# A minibinder against a WXG100 family protein

The target is a WXG100 family type VII secretion target from a Chloroflexota bacterium.

Target sequence: MPEEFSVDPESLLRASARFSLESVELDAALARLRESLSALGDVCGDDEQGHTFGAAYKPNVAKLDKAMANLVEGLGGIGDAFDVMATNYLGGDSASQVRSR

Starting binder: MSVEEELREAREILEKILDALKEMPTPEARRAYRYFKRVGEEIFSEETIEEIVELVRRAREAA

Backbone model:
């Protein structure tokens, strides 16, 4: 991954805004996906085919669901960090007085 | 409505997120890029998508 540290405040703000926008879109897409997967699990029948499907389906969905939840939490935390960083870069300083001053 | 389409849509959105992270020259963005890339490969690998698509097909055939 190339490293470029020529900082342009507007470019940083645009990238942060893109990240936030796409994170909201991903949250919505994951929510729909989790609902679709849950609904399929709920309609498993009691016959042999439905029982076999449920036994394979549920562990795979649970693993995916956990990974998706971790992703959403990470997106939120990184977005908050980027908002603070952009504010500090533009000379704004809130409660986190860190090193910028 | 299709689960496959929802999976591929989410993967495309994650790739846009990764692109945005690549444009941010900060240690936080680099660390986030590595993390989300690895998590995305776990969630949205072609193997994972194929497994879910197959499970959905079985569910539709059983119904």
């Amino acid at each position: 991954m190339p490293e470029e540290f020529s900082v342009d405040p507007e470019s940083l703000l645009r990238a942060s805004a893109r990240f936030s926008l796409e994170s909201v879109e991903l949250d919505a897409a994951l929510a729909r996906l989790r609902e679709s997967l849950s609904a399929l699990g709920d309609v498993c029948g009691d016959d042999e085919q439905g029982h076999t499907f449920g036994a394979a389906y549920k562990p795979n969905v649970a693993k995916l669901d956990k990974a998706m939840a971790n992703l959403v939490e990470g997106l939120g935390g990184i977005g908050d960090a980027f908002d603070v960083m952009a504010t500090n870069y533009l000379g704004g300083d809130s409660a986190s007085q860190v090193r910028s001053r | 409505m299709s689960v496959e389409e929802e999976l591929r849509e989410a993967r495309e959105i994650l790739e846009k997120i990764l692109d945005a992270l690549k444009e941010m020259p900060t240690p936080e963005a680099r660390r986030a890029y590595r993390y989300f890339k690895r998590v995305g490969e776990e969630i949205f690998s072609e193997e994972t998508i194929e497994e879910i698509v197959e499970l959905v097909r079985r569910a539709r055939e059983a119904a």

All structures and effects on binding described here are computer predictions, not measurements.

## Helix 1 and the turn into helix 2

Problem: What does p.Ala10Gly do in the binder's helix 1?

Solution: It brings a predicted loss, so the starting design remains the running best. Ala10 only grazes target Leu26, Ala29 and Leu30, and the mutant cannot be placed confidently. Glycine may loosen the helix while removing what little nonpolar surface was there.

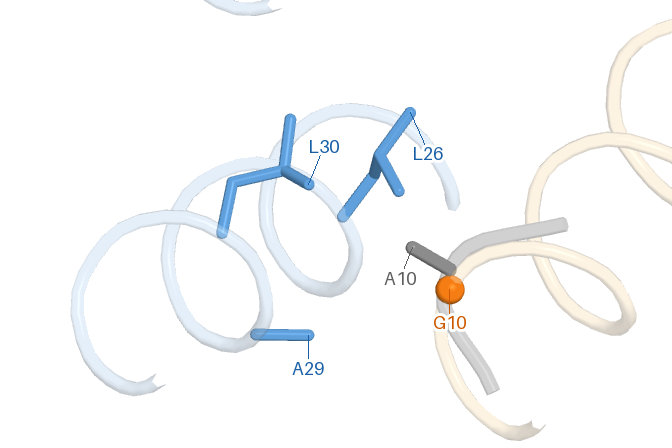
The p.Ala10Gly site beside target Leu26, Ala29 and Leu30, with the old side chain gray, the new one orange and target residues blue. These views use one predicted model apiece and draw its polar contacts as dashes; the text goes by what most predictions agree on, which may be fewer bonds.

Problem: How does p.Ala29Tyr fare in helix 2?

Solution: A loss is predicted. Binder Ala29 rests against target Phe82, whereas the mutant has no reliable pose. A tyrosine ring may be too bulky for this spot.

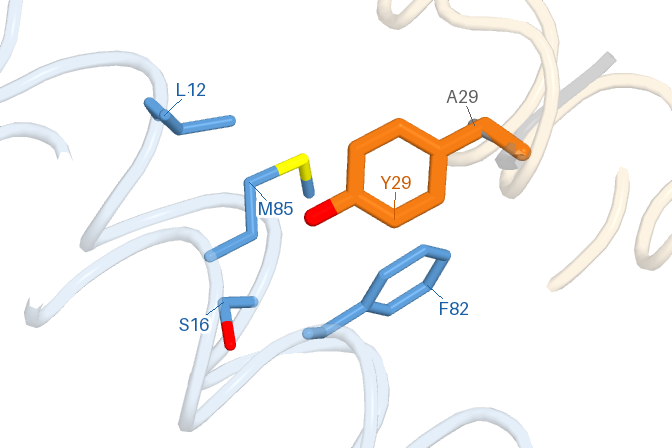
The p.Ala29Tyr mutant overlaid on the earlier pose, near target Leu12, Phe82 and Met85.

Problem: What follows from p.Glu6Phe + p.Glu9Gln + p.Met24Ile + p.Pro25Asp, in helix 1 and the next loop?

Solution: The result is a predicted loss, with the pose uncertain. Beforehand, Glu6 lies against target Arg32 and Leu33 and hydrogen-bonds to Ser36, while Glu9 forms a salt bridge with target Arg32. Met24 covers target Leu12, Ala15 and Phe82, and Pro25 meets target Val7. Neutralizing the acids or altering the nonpolar loop could each be costly.

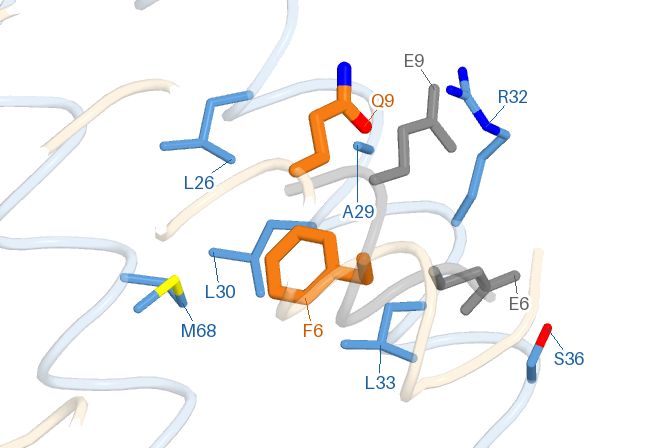
The p.Glu6Phe and p.Glu9Gln edits near target Arg32, Leu33 and Ser36.

Problem: What happens with p.Glu28Tyr + p.Ala29Tyr + p.Arg30Tyr in helix 2?

Solution: This mutant gives a predicted loss. Originally Glu28 brushes target Phe82, Ala29 sits against it, and Arg30 has no lasting contact. No dependable pose emerges. Tyr29 was unfavorable alone, so this says little about its neighbors.

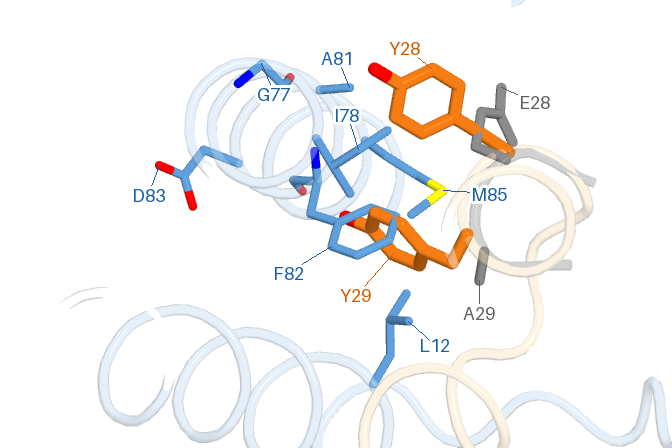
The p.Glu28Tyr and p.Ala29Tyr edits overlaid on the earlier pose, near target Ile78, Phe82 and Met85.

## The charged edges and the nonpolar center

Problem: Does p.Lys16Arg in helix 1 make a difference?

Solution: The prediction is essentially unchanged, and the starting design stays. Arg16 lies against target Glu22 as lysine did and adds a salt bridge to it. An exposed ion pair competes with water, which may limit its value.

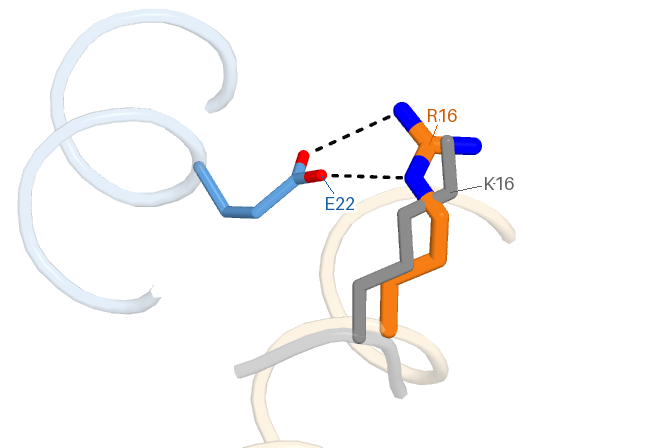
The p.Lys16Arg edit beside target Glu22.

Problem: What about p.Lys16Arg + p.Ile17Val + p.Ala62Arg, spanning helices 1 and 3?

Solution: A predicted gain makes this the running best. Arg16 pairs with target Glu22 and Glu25, while Val17 keeps target Phe19 and Glu22 but gives up Leu75. Ala62 scarcely reached target Gln49; Arg62 forms a salt bridge with target Asp47 and hydrogen-bonds to the backbone of target Val43. Since Arg16 alone changed little, this hold on the target's loop is a plausible but unproven contributor.

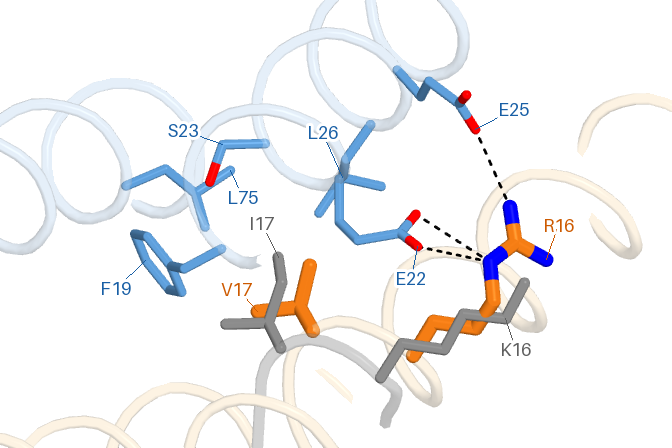
The p.Ile17Val and p.Lys16Arg edits near target Phe19, Glu22, Glu25 and Leu75.

Problem: How does p.Ala10Met + p.Ala20Glu + p.Phe44Leu + p.Ile52Phe, across all three helices, compare?

Solution: It yields a predicted gain and becomes the running best. Where alanine made glancing contact, Met10 nestles among target Leu26, Ala29, Leu30, Leu33 and Met68. Leu44 also reaches target Met68, whereas Phe44 had no steady partner. Phe52 keeps target Leu37 and Leu64 and adds Asn60 and Val61. Glu20 gains a salt bridge with target Arg18, though it sits near the like-charged Glu22. Fuller nonpolar packing probably helps, but no edit is tested alone.

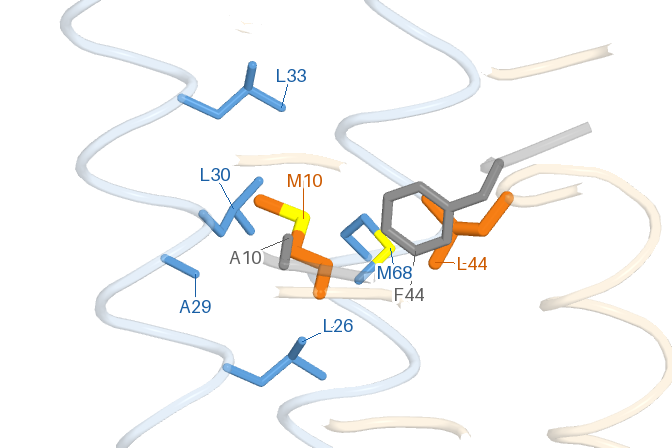
The p.Ala10Met and p.Phe44Leu edits by target Leu26, Ala29, Leu30, Leu33 and Met68.

Problem: What comes of p.Ala29Leu + p.Val56Pro + p.Ala59His in helices 2 and 3?

Solution: The predicted loss is large. Leu29 gains packing against target Ile78 and Phe82, but Pro56 loses valine's light touch on target Leu37, Leu40 and Tyr57. His59 abandons target Val43, Phe53 and Tyr57, against which alanine fitted. Proline may distort helix 3, and histidine may be too large for its site.

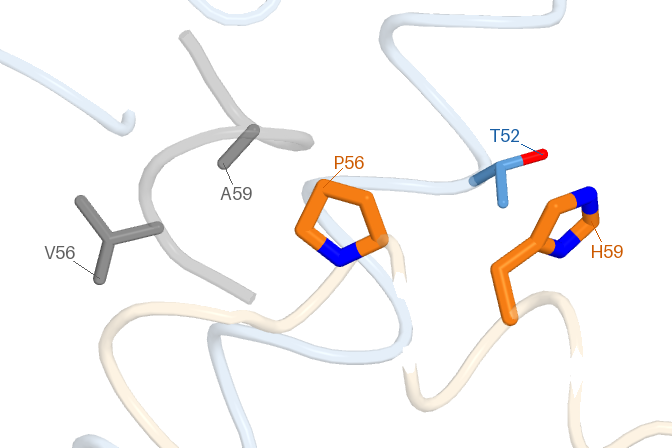
The p.Ala59His and p.Val56Pro edits near target Thr52, with the old binder overlaid on the new pose.

Problem: What is the effect of p.Arg16Lys + p.Glu20Tyr + p.Arg62Met in helices 1 and 3?

Solution: A large loss is predicted. Lys16 keeps the salt bridge to target Glu22 but not Glu25. Tyr20 still lies on target Arg18 and Phe19, without the charge pairing. Met62 touches target Gln49 and Phe53 but cannot replace arginine's bonds to Asp47 and the backbone of Val43 and Cys44. Lysine and arginine were earlier comparable at 16, so positions 20 and 62 are likelier causes.

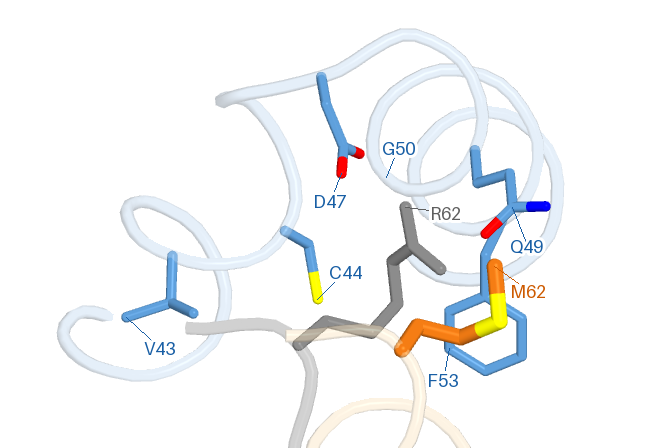
The p.Arg62Met edit beside target Val43, Cys44, Asp47, Gln49 and Phe53.

Problem: How does p.Glu20Lys + p.Leu21Phe + p.Phe36Met + p.Leu44Gln in helices 1 and 2 turn out?

Solution: It produces a large predicted loss. Lys20 leaves target Arg18 and Phe19, perhaps repelled by the arginine, and polar Gln44 leaves target Met68. Met36 retains target Leu71 and Leu75 but not Gly74. Phe21 adds target Ala15 to its Phe19 contact, which apparently cannot compensate.

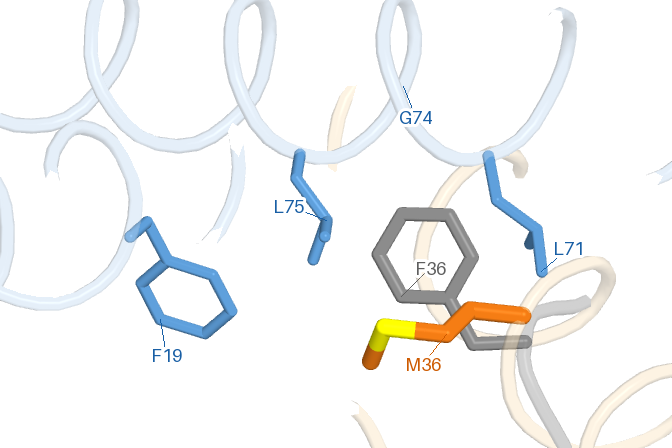
The p.Phe36Met edit near target Phe19, Leu71, Gly74 and Leu75.

## Helix 2, the loops and their neighbors

Problem: What does p.Ile43Val do in the binder's helix 2?

Solution: This edit gives a predicted gain and is carried into the running best. Binder Val43 keeps target Leu64 and Ala67 while trading Met68 for Lys63, and binder Val39 now also meets target Ala67. The shorter side chain may let the helices settle together more comfortably.

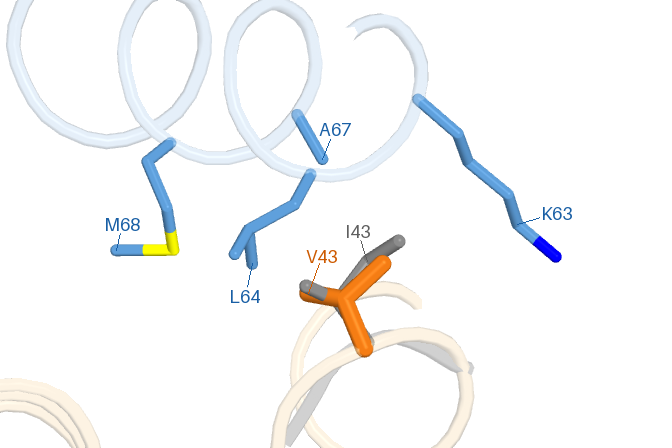
The p.Ile43Val edit by target Lys63, Leu64, Ala67 and Met68.

Problem: Does p.Met24Trp alter the binder's first loop for better or worse?

Solution: Neither gain nor loss is apparent in the prediction, so Met24 stays. Tryptophan keeps target Ala15 and Phe82 and extends to Ser11 and Leu12, but binder Thr26 loses target Met85. These changes may cancel.

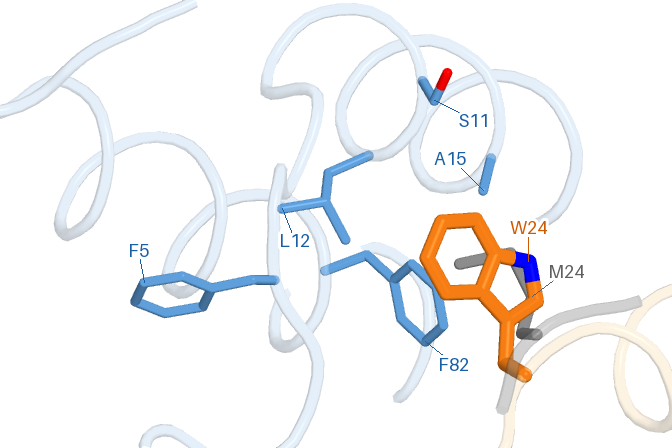
The p.Met24Trp edit near target Ser11, Leu12, Ala15 and Phe82.

Problem: What happens with p.Leu14Ala + p.Val17Ala in helix 1?

Solution: The predicted outcome is about level, and the running best stands. Ala14 loses leucine's contact with target Leu71, and Ala17 only skims target Phe19, Glu22 and Leu75, which valine was packing against. The contacts do not explain this tolerance.

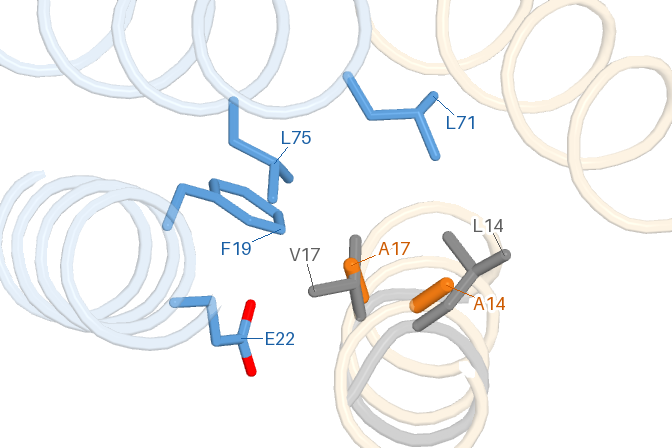
The p.Val17Ala and p.Leu14Ala edits near target Phe19, Glu22, Leu71 and Leu75.

Problem: How does p.Glu6Leu + p.Ala63Gln, in helix 1 and at the binder's C-terminus, fare?

Solution: With a predicted gain, it becomes the running best. Leu6 meets target Arg32 and Leu33 as glutamate did, perhaps suiting their nonpolar parts better. Ala63 hardly reached target Leu40, whereas Gln63 rests against it and hydrogen-bonds to its backbone. Binder Glu42 also gains a salt bridge with target Lys63. Either edit could be responsible.

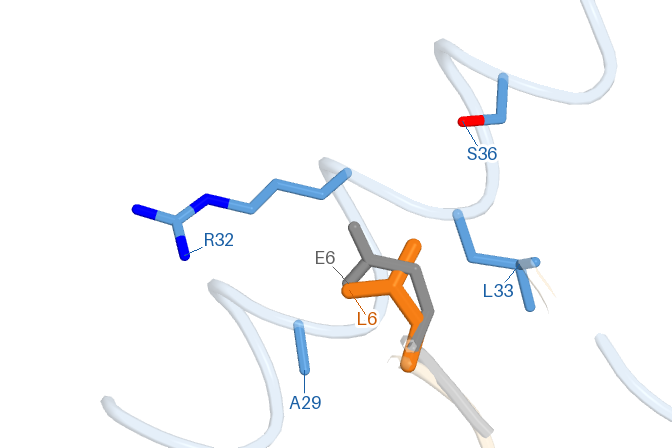
The p.Glu6Leu edit beside target Ala29, Arg32, Leu33 and Ser36.

Problem: What follows from p.Leu7Thr + p.Leu14Phe + p.Ala59Glu in helices 1 and 3?

Solution: The mutant shows a large predicted loss and cannot be positioned with confidence. Before the edits, Leu7 meets target Leu64, Leu14 meets target Leu71, and Ala59 fits against target Val43, Phe53 and Tyr57. Added polarity at 7, bulk at 14 or a buried charge at 59 could each disturb this nonpolar surface.

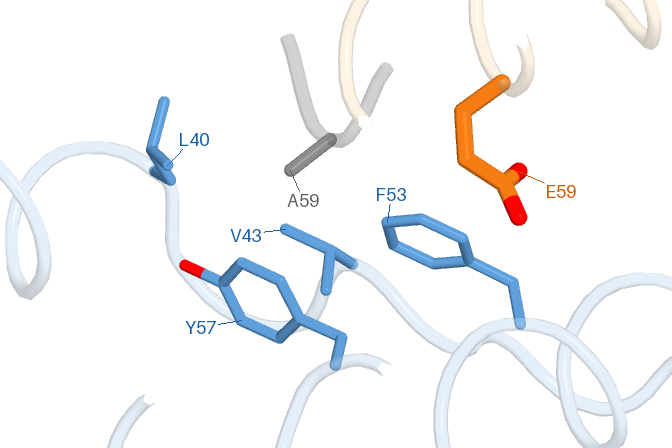
The p.Ala59Glu edit overlaid on the earlier pose, near target Leu40, Val43, Phe53 and Tyr57.

Problem: What does p.Leu21Asn do near the end of helix 1?

Solution: This edit alone causes a large predicted loss. Asn21 still touches target Phe19, but its neighbors rearrange: Glu20 loses target Phe19, Met24 shifts from target Ala15 to Phe19, and Pro25 from target Val7 to Phe82. A polar amide is probably a poor partner for the ring and a weaker support for the helix.

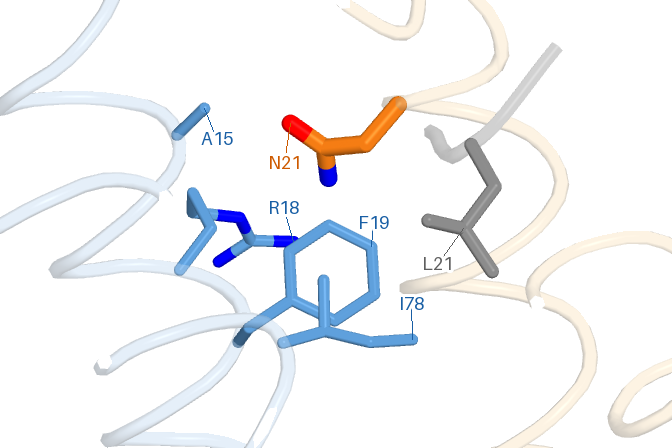
The p.Leu21Asn edit near target Ala15, Arg18, Phe19 and Ile78.

Problem: How does p.Ile13Val + p.Thr26Lys + p.Phe36Ile + p.Leu55Glu, across the three helices and first loop, compare?

Solution: The outcome is a large predicted loss. Val13 trades target Glu25 and Leu26 for Glu22, Lys26 loses target Met85, and Glu55 leaves target Asn60 to brush Lys58. Phe36 covered target Leu71, Gly74, Leu75 and Ile78, but Ile36 only grazes the leucines. A flat ring may suit the space over glycine, though the other edits could matter too.

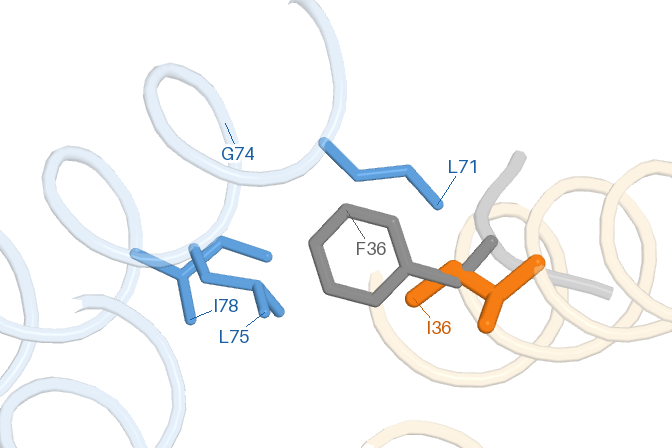
The p.Phe36Ile edit by target Leu71, Gly74, Leu75 and Ile78.

## The whole interface

The overall best design carries p.Glu6Leu + p.Ala10Met + p.Lys16Arg + p.Ile17Val + p.Ala20Glu + p.Ile43Val + p.Phe44Leu + p.Ile52Phe + p.Ala62Arg + p.Ala63Gln. It shows a large predicted gain over the start, with a confidently modelled interface.

Final binder: MSVEELLREMREILERVLDELKEMPTPEARRAYRYFKRVGEEVLSEETIEEFVELVRRARERQ

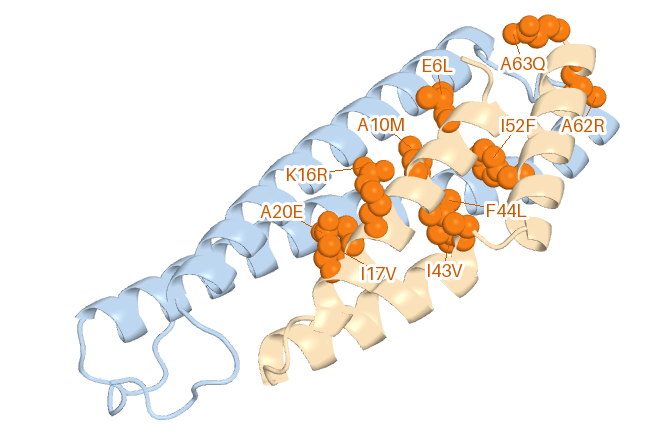
The final complex, with the target pale blue, the binder pale orange and side chains that differ from the start as orange spheres.

The predictions favor a nonpolar center fitted to the target's helices. Binder Met10 and Leu44 converge on target Met68, Phe52 covers target Leu37, Val61 and Leu64, and Phe36 lies over target Gly74. The clearest evidence, from single edits, supports leucine over asparagine at binder position 21, against target Phe19, and valine over isoleucine at 43, against target Leu64 and Ala67.

At the edges, the favored designs match charges and bond to backbone. Binder Arg62 engages target Asp47 and its loop, Glu20 pairs with target Arg18, and Gln63 reaches target Leu40. Each arrived with other edits, so its own contribution is uncertain. Binder positions 16 and 24 tolerate similar or larger side chains, and 14 and 17 tolerate alanine.

The predictions argue against glycine at binder position 10, tyrosine at 29 and asparagine at 21. With less certainty, they also disfavor proline at 56, bulky or charged residues at 59, a polar residue at 44, and giving up the ring at 36 or the charges at 20 and 62.